Fitting a helical minibinder to a DUF1987 protein

A binder at this site has to cover exposed leucine and phenylalanine side chains while negotiating the acids and bases scattered among them. Burying nonpolar surface is generally favorable, but stripping water from a charged group is costly unless a partner takes its place. The target was a DUF1987 domain-containing protein from Catalimonadaceae, possibly one domain of a longer chain, and the binder was a 65-residue helical miniprotein. All structures and binding outcomes here were predicted by computer, and none was measured.

Target sequence: MEPLQIAATPTSPEVQMNAQKGHFILRGVSDEEDALGFYFPLIQWMDNYVQHSQDHTTLDIQLKYFNTASAKALFEIVKRMGVLHKSGKNIEVNWFYDAEDPVLKEDIEQFADLTDVPINVTSGAQLS

Starting binder: SRELRREILEAFDIVFDLARESGDPAIAALSEILRGEPNPERLLERLKEERRELEAARRAREAAR

This is the structural model for those sequences.
């Protein structure tokens, strides 16, 4: 399965979707006006990945900010991680936040409260 | 409330699937709805309206076959 890679912009995150490693990274800022249009190819990519997945899949989210539409798209992405989990595959979802940003932490926790997919909410810079 | 947030997510999930079926303009319109309605009760109402519009469009496409 071909990897999906998108470079970051001031309003959209870096995206790395690596099927061979089973490792997905979203890094930066997610503030596009058409956030669902931005994330639609990722969601389509994940729909194919879940049919041919690795035994262990990791999603790392390192977003400094995400708007409401981005949050809804992220629910669709996390839902696909949930599909893997329910099928018996191993998953890990990590969401990194800046300890100096309590509003972001609260937004992530509200997100996590609305899904049954386990999310590791981690403070500090975990990705180099 | 938590129940309202859950209802919004459930409504969004249905509308998103319908919008994917309809194409890119429907996806862009859904993004604008999410951006343009900060009141959660009004957002839920707007998503339910969009669902009905997209379902009507689906029926119209099927009838035109």
């Amino acid at each position: 399965m071909e990897p999906l890679q998108i470079a970051a912009t001031p309003t959209s995150p870096e995206v790395q979707m690596n099927a061979q490693k089973g490792h997905f990274i979203l890094r930066g800022v997610s503030d596009e006006e058409d956030a669902l249009g931005f994330y639609f190819p990722l969601i389509q990519w994940m729909d194919n990945y879940v049919q041919h997945s690795q035994d262990h899949t990791t999603l790392d989210i390192q977003l400094k900010y995400f708007n409401t539409a981005s949050a809804k798209a992220l629910f669709e992405i996390v839902k696909r991680m949930g599909v893997l989990h329910k099928s018996g595959k191993n998953i890990e979802v990590n969401w990194f936040y800046d300890a100096e940003d309590p509003v972001l932490k609260e937004d992530i926790e509200q997100f996590a409260d609305l899904t049954d997919v386990p999310i590791n909410v981690t403070s500090g810079a975990q990705l180099s | 409330s938590r129940e309202l947030r859950r209802e919004i997510l459930e409504a969004f999930d249905i509308v998103f699937d319908l919008a994917r079926e309809s194409g890119d303009p429907a996806i862009a319109a859904l993004s604008e709805i999410l951006r343009g309605e900060p009141n959660p009760e009004r957002l839920l109402e707007r998503l339910k309206e969009e669902r009905r519009e997209l379902e009507a469009a689906r029926r119209a496409r099927e009838a035109a076959r």

The binder began with its first helix lying across the target's helices and its second against the region around target Leu36. Each step made one or more swaps in the parent, meaning the best design up to that point, and was compared with it.

Step 1 swapped binder Ile27 to Gln, in the second helix, where the isoleucine had rested against target Leu36. The Gln27 form was predicted to perform better than the parent, and it became the new parent. The glutamine lay against target Phe40, which binder Phe16 now reached too, while binder Ser31 lost its hydrogen bond to the backbone of target Leu36. Glutamine's methylene groups can cover a ring while its amide stays in water, so better coverage of Phe40 may explain the gain.

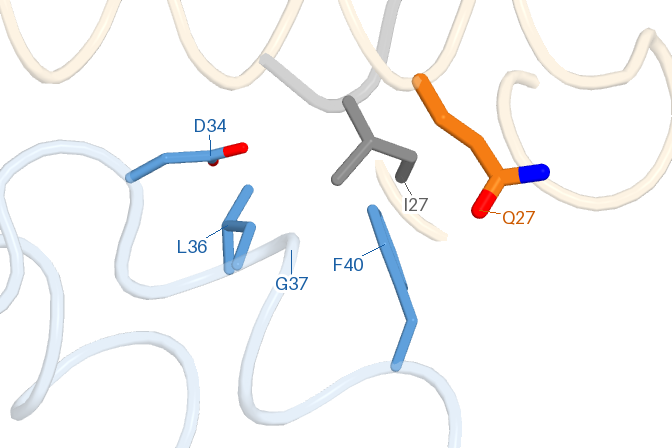
Binder Ile27 to Gln, with the old side chain in gray, the new one in orange, and target Asp34, Leu36, Gly37 and Phe40 in blue. Each close-up shows one of several predicted models, with close polar atoms joined by dashes; a bond that most other predictions lack is treated as absent in the text.

Step 2 swapped binder Phe12 to Ile in the first helix and Leu34 to Val in the second. Both had contacted target Leu36 and Lys72, with the phenylalanine also reaching Glu76 and the leucine Ala69. The computed effect on binding was strongly unfavorable, and no reliable bound arrangement emerged. Shrinking two neighboring side chains may have left their shared patch poorly covered.

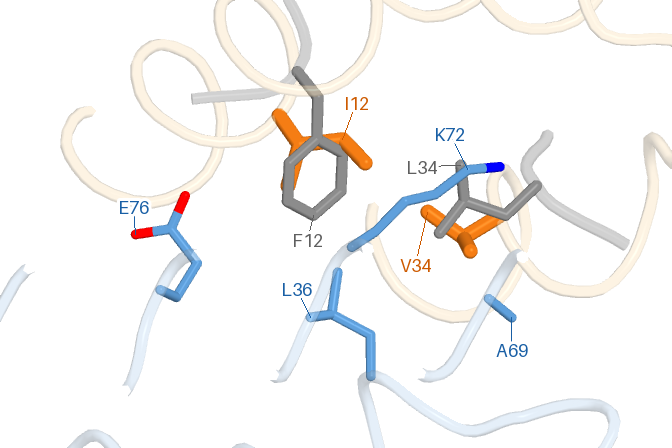
Binder Phe12 to Ile and Leu34 to Val, beside target Leu36, Ala69, Lys72 and Glu76.

Step 3 swapped binder Arg20 to Ile, Leu34 to Val and Arg35 to Ser. Arg20, in the first helix, had hydrogen-bonded to target Gln44 and formed a salt bridge with Asp47, but sat near the like charge of Arg80. Leu34 had met target Leu36, Ala69 and Lys72, and Arg35 had leaned on target Glu33. The predicted verdict was an improved binder, and all three swaps were carried forward. Ile20 settled against target Phe40, Val34 kept the leucine's partners, and Ser35 only grazed target Glu33. Binder Arg2 also let go of target Asp113. Trading a charge near Arg80 for nonpolar contact plausibly helped, though no swap was isolated. The tolerance of Val34 here suggested that losing Phe12 had been the main trouble in step 2.

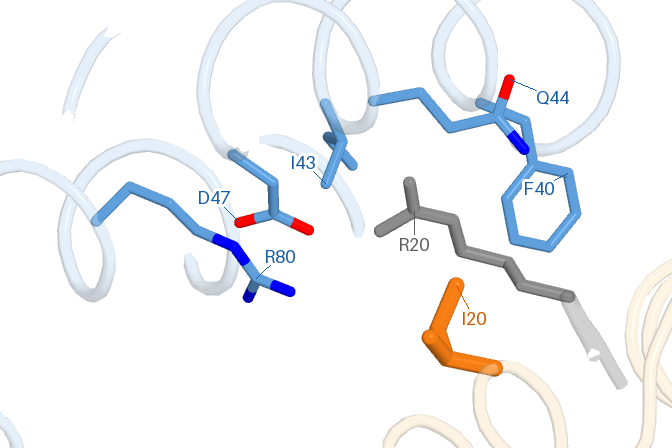
Binder Arg20 to Ile, among target Phe40, Ile43, Gln44, Asp47 and Arg80.

Step 4 swapped binder Arg2 to Thr, Arg5 to Tyr and Val34 to Tyr. Early in the first helix, Arg2 had brushed target Gln110, and Arg5 had formed salt bridges with target Glu106 and Asp107. Val34 had covered target Leu36, Ala69 and Lys72. The swaps greatly reduced predicted affinity, leaving the binder's placement uncertain. Lost charge pairing, or a ring too large for the valine's space, could have been responsible.

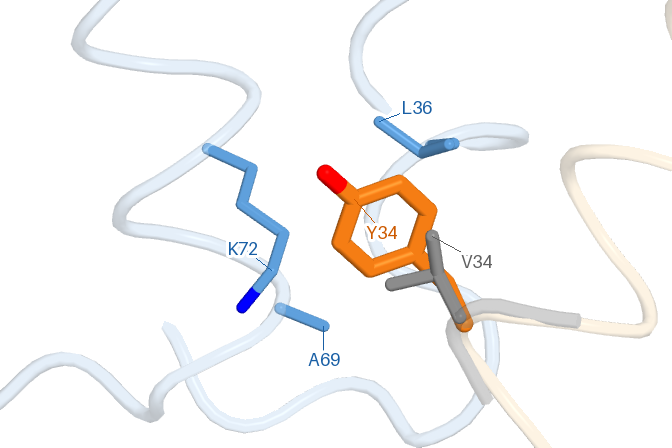
Binder Val34 to Tyr, overlaid on the parent's pose near target Leu36, Ala69 and Lys72.

Step 5 swapped binder Phe16 to Asn and Val34 to Ile. Phe16, in the first helix, had pressed against target Phe40, Ile43 and Glu76, and Val34 against target Leu36, Ala69 and Lys72. This form was modelled to perform far worse than the parent. The binder sat differently, with Asn16 hydrogen-bonding to target Glu76 and Ile34 displaced to target Phe40, Gln44 and Asp47. A small amide probably could not replace the ring's nonpolar surface, although the isoleucine may have contributed.

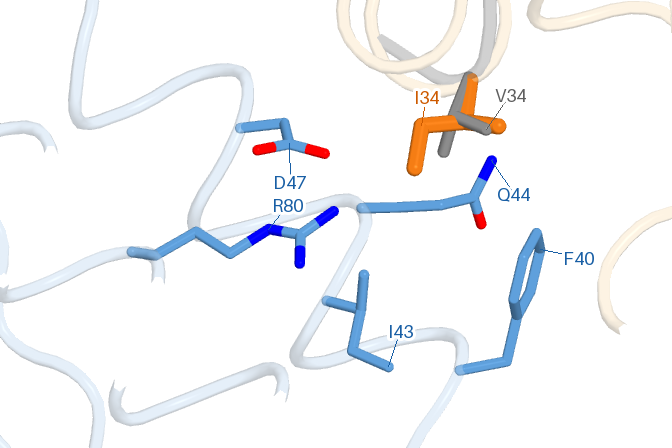
Binder Val34 to Ile, with the parent overlaid on the variant's pose near target Phe40, Gln44 and Asp47.

Step 6 swapped binder Phe16 to Tyr and Ser31 to Thr. The ring had lain on target Phe40, Ile43 and Glu76, while the serine, in the second helix, had skimmed target Asp34, Leu36, Gly37 and Phe40. The expected effect on binding was very unfavorable, with no dependable complex to inspect. Only a hydroxyl and a methyl had been added, which suggested little spare room at one or both positions.

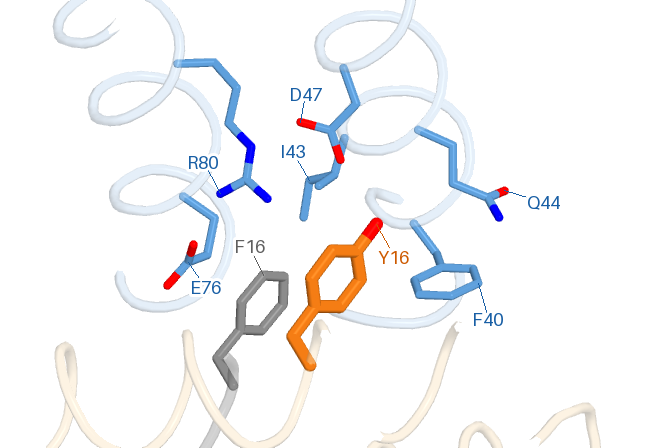
Binder Phe16 to Tyr, near target Phe40, Ile43, Glu76 and Arg80.

Step 7 swapped binder Phe12 to Trp, Leu30 to Tyr and Ser31 to Ile. Phe12 had contacted target Leu36, Lys72 and Glu76. From the second helix, Leu30 had rested on that same leucine and Ser31 had lightly touched it. The computed verdict was a badly impaired binder, whose position could not be settled. Three larger side chains may have overcrowded the space around target Leu36.

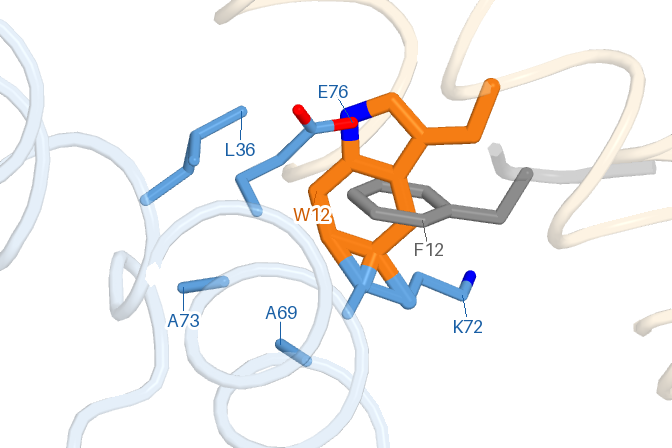
Binder Phe12 to Trp, near target Leu36, Ala69, Lys72, Ala73 and Glu76.

Step 8 swapped binder Leu43 to Glu, in the third helix, where the leucine had made only glancing contact with target Lys72. The swap sharply reduced predicted affinity, and no trustworthy binding geometry remained. So slight a contact did not explain the loss. The leucine may instead have helped hold the binder's own helices together, a job poorly suited to a carboxylate.

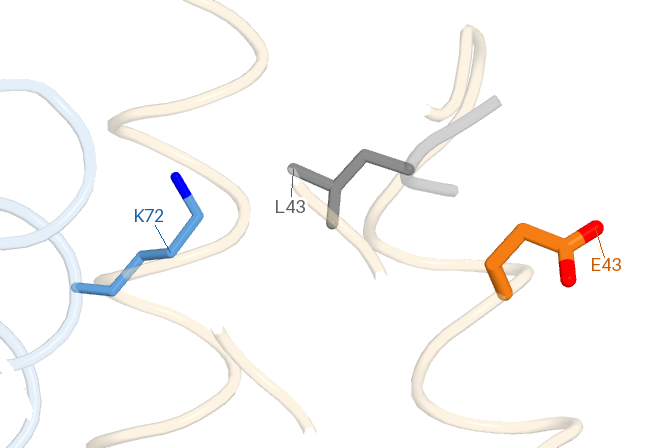
Binder Leu43 to Glu, overlaid on the parent's pose beside target Lys72.

Step 9 swapped binder Arg2 to Lys and Phe12 to Tyr. Arg2 had just reached target Gln110, and Phe12 had sat among target Leu36, Lys72 and Glu76. This form was predicted to perform much worse than the parent, and its contacts could not be assigned reliably. Since lysine preserved the charge at a peripheral position, the likelier cause was a tyrosine hydroxyl that lacked room or a partner.

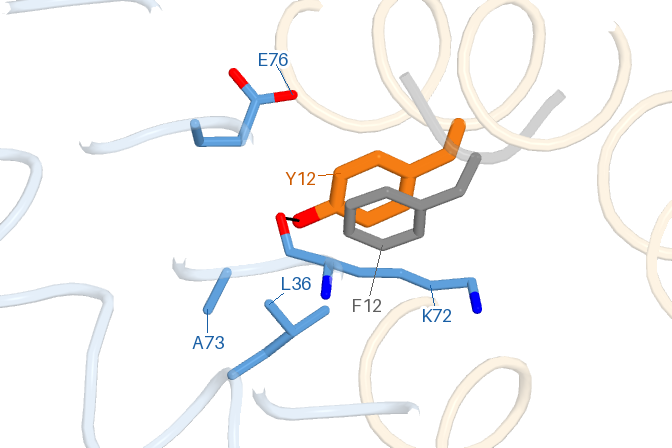
Binder Phe12 to Tyr, beside target Leu36, Lys72, Ala73 and Glu76.

Step 10 swapped binder Phe16 to Leu and Ser31 to Lys. Phe16 had spanned target Phe40, Ile43 and Glu76, and Ser31 had grazed the surface around target Asp34 and Leu36. The modelled effect on binding was heavily unfavorable, with no clear docking position. Leucine may have lacked the ring's reach, and lysine may have been too long for the serine's niche.

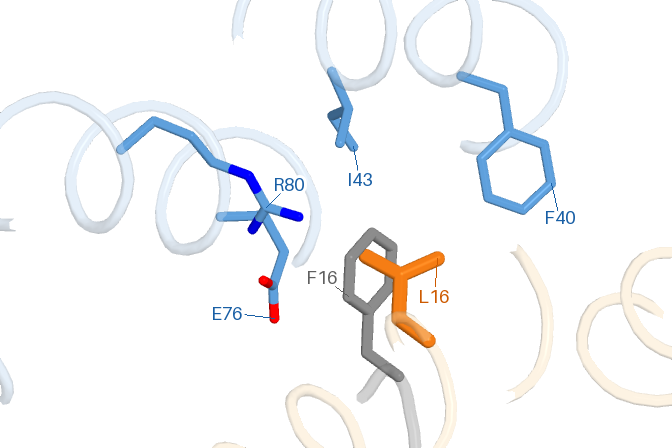
Binder Phe16 to Leu, beside target Phe40, Ile43, Glu76 and Arg80.

Step 11 swapped binder Leu30 to Ile and Ser31 to Asn. Leu30 had leaned on target Leu36, and Ser31 had brushed that residue along with target Asp34, Gly37 and Phe40. The predicted verdict was a severely impaired binder. Yet Ile30 still met target Leu36, Asn31 hydrogen-bonded to target Asp34 and the Leu36 backbone, and binder Arg2 gained a salt bridge with target Asp113. These contacts did not explain the result.

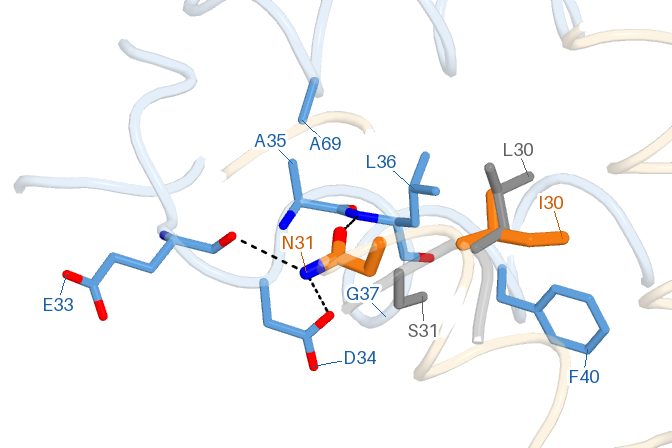
Binder Ser31 to Asn and Leu30 to Ile, near target Asp34, Leu36, Gly37 and Phe40.

Step 12 swapped binder Phe12 to Val and Ser35 to His. Phe12 had covered target Leu36, Lys72 and Glu76, whereas Ser35 had scarcely met target Glu33. The pair greatly reduced computed affinity and yielded no convincing complex. As with isoleucine earlier, a short branched side chain probably could not fill the ring's place, though the histidine was not tested alone.

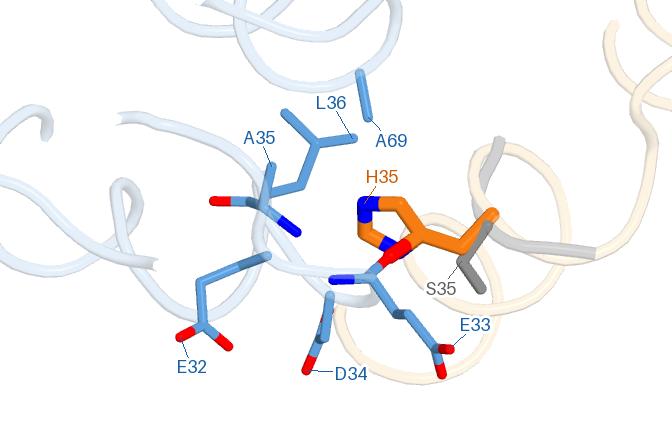
Binder Ser35 to His, near target Glu32, Glu33, Asp34 and Leu36.

Step 13 swapped binder Arg6 to Leu and Ile8 to Asp, both in the first helix. Their contacts had been faint, Arg6 with target Gln110 and Leu114, and Ile8 with target Lys72. This form was expected to perform far worse than the parent and could not be placed with confidence. The old contacts offered little explanation, but aspartate is a poor helix former and may have unsettled the fold.

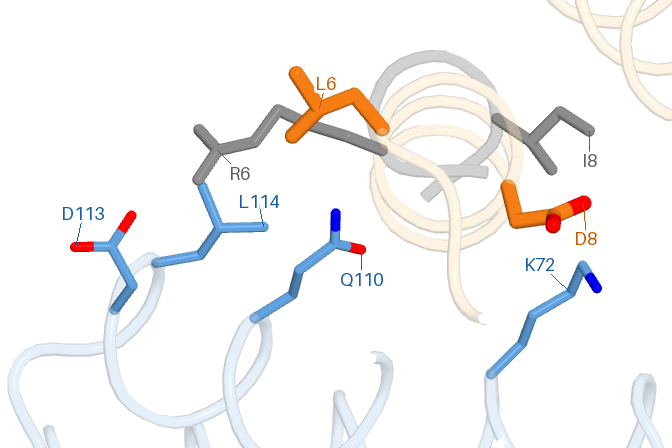
Binder Arg6 to Leu and Ile8 to Asp, overlaid on the parent's pose near target Lys72, Gln110, Asp113 and Leu114.

Step 14 swapped binder Arg6 to Tyr, Leu9 to Phe and Asp13 to Lys, along the first helix. Arg6 had skimmed target Gln110 and Leu114, and Leu9 had nestled among target Lys72, Phe75, Phe111 and Leu114. Asp13 had touched target Phe75 and paired with Lys79, close to the like charge of Glu76. The predicted effect on binding was strongly unfavorable, and the bound geometry was unresolved. Phenylalanine may have overfilled the leucine's pocket, and the new lysine may have repelled target Lys79.

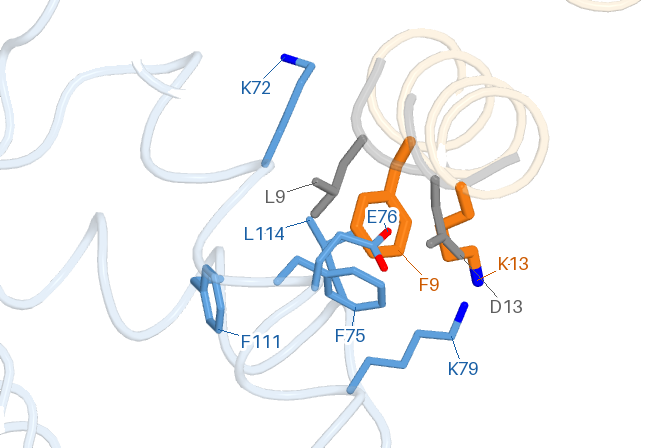
Binder Leu9 to Phe and Asp13 to Lys, among target Phe75, Glu76, Lys79, Phe111 and Leu114.

Step 15 swapped binder Arg5 to Pro, Leu9 to Met and Leu30 to Tyr. Arg5 had paired with target Glu106 and Asp107, Leu9 had filled the pocket by target Phe75 and Phe111, and Leu30 had touched target Leu36. The modelled verdict was a greatly impaired binder with no credible placement. Proline cannot make those salt bridges and tends to disrupt helices, making it a reasonable suspect among the three.

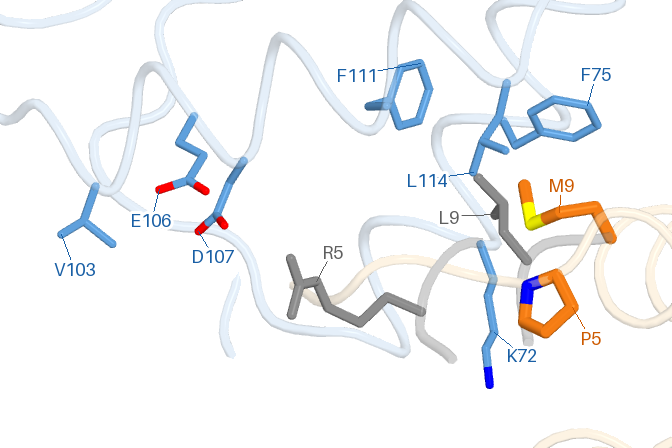
Binder Leu9 to Met and Arg5 to Pro, near target Phe75, Glu106, Asp107, Phe111 and Leu114.

Step 16 swapped binder Asp13 to Ser and Gly36 to Ala. Asp13 had rested on target Phe75 and formed a salt bridge with Lys79 while lying near Glu76. Gly36, in the second helix, had made no lasting contact with the target. The swaps enhanced predicted affinity, and both were kept. Ser13 hydrogen-bonded to target Lys79 through both side chain and backbone, while Ala36 still had no steady partner. Serine may have retained the lysine while relieving repulsion from target Glu76, and alanine may have steadied its helix. Their contributions could not be separated.

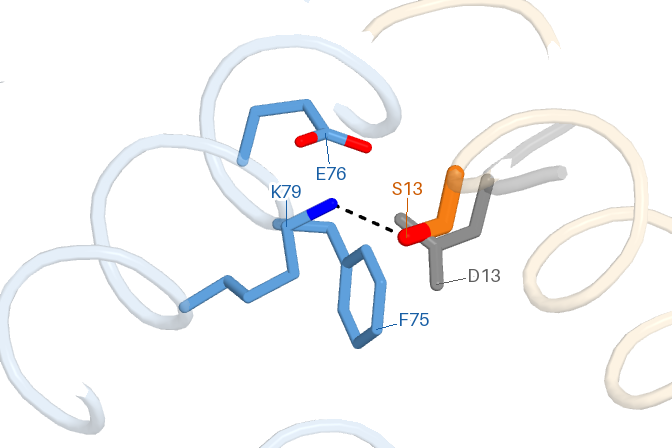
Binder Asp13 to Ser, beside target Phe75, Glu76 and Lys79.

That design was the best overall, with a confidently modelled interface and far better predicted binding than the start. It carried Ile27 to Gln, Arg20 to Ile, Leu34 to Val, Arg35 to Ser, Asp13 to Ser and Gly36 to Ala.

Final binder: SRELRREILEAFSIVFDLAIESGDPAQAALSEIVSAEPNPERLLERLKEERRELEAARRAREAAR

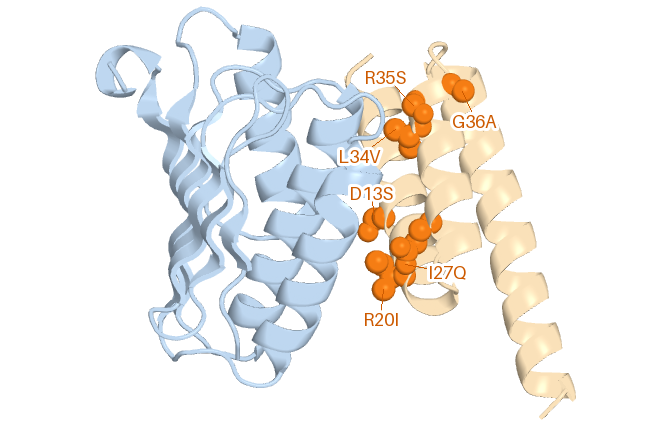
The whole final complex, with the target in pale blue, the binder in pale orange, and side chains that differ from the start as orange spheres.

The predictions favored a closely fitted nonpolar stripe on the binder's first helix: Leu9 against target Phe75, Phe111 and Leu114, Phe12 against target Leu36 and Lys72, and Phe16 against target Phe40 and Ile43. Binder Ile20 and Gln27 added cover for target Phe40, while binder Leu30 and Val34 gave target Leu36 modest aliphatic partners. Around this core they favored matched polar groups: binder Arg5 with target Glu106 and Asp107, binder Arg6 with target Asp113, and binder Asp17 with target Lys79 and Arg80. Small, neutral serines at binder positions 13 and 31 served target Lys79 and Asp34, respectively.

The predictions disfavored every variant that replaced binder Leu9, Phe12, Phe16 or Leu30, enlarged Ser31, removed Arg5, or put an acid at position 8 or 43. Only Leu43 to Glu was tested alone, so the other warnings rest on combined swaps. On that evidence, the models favored preserving the size and shape of the central side chains, covering target Phe40, and using neutral residues at binder positions 13 and 20, where a charge had met both attraction and repulsion.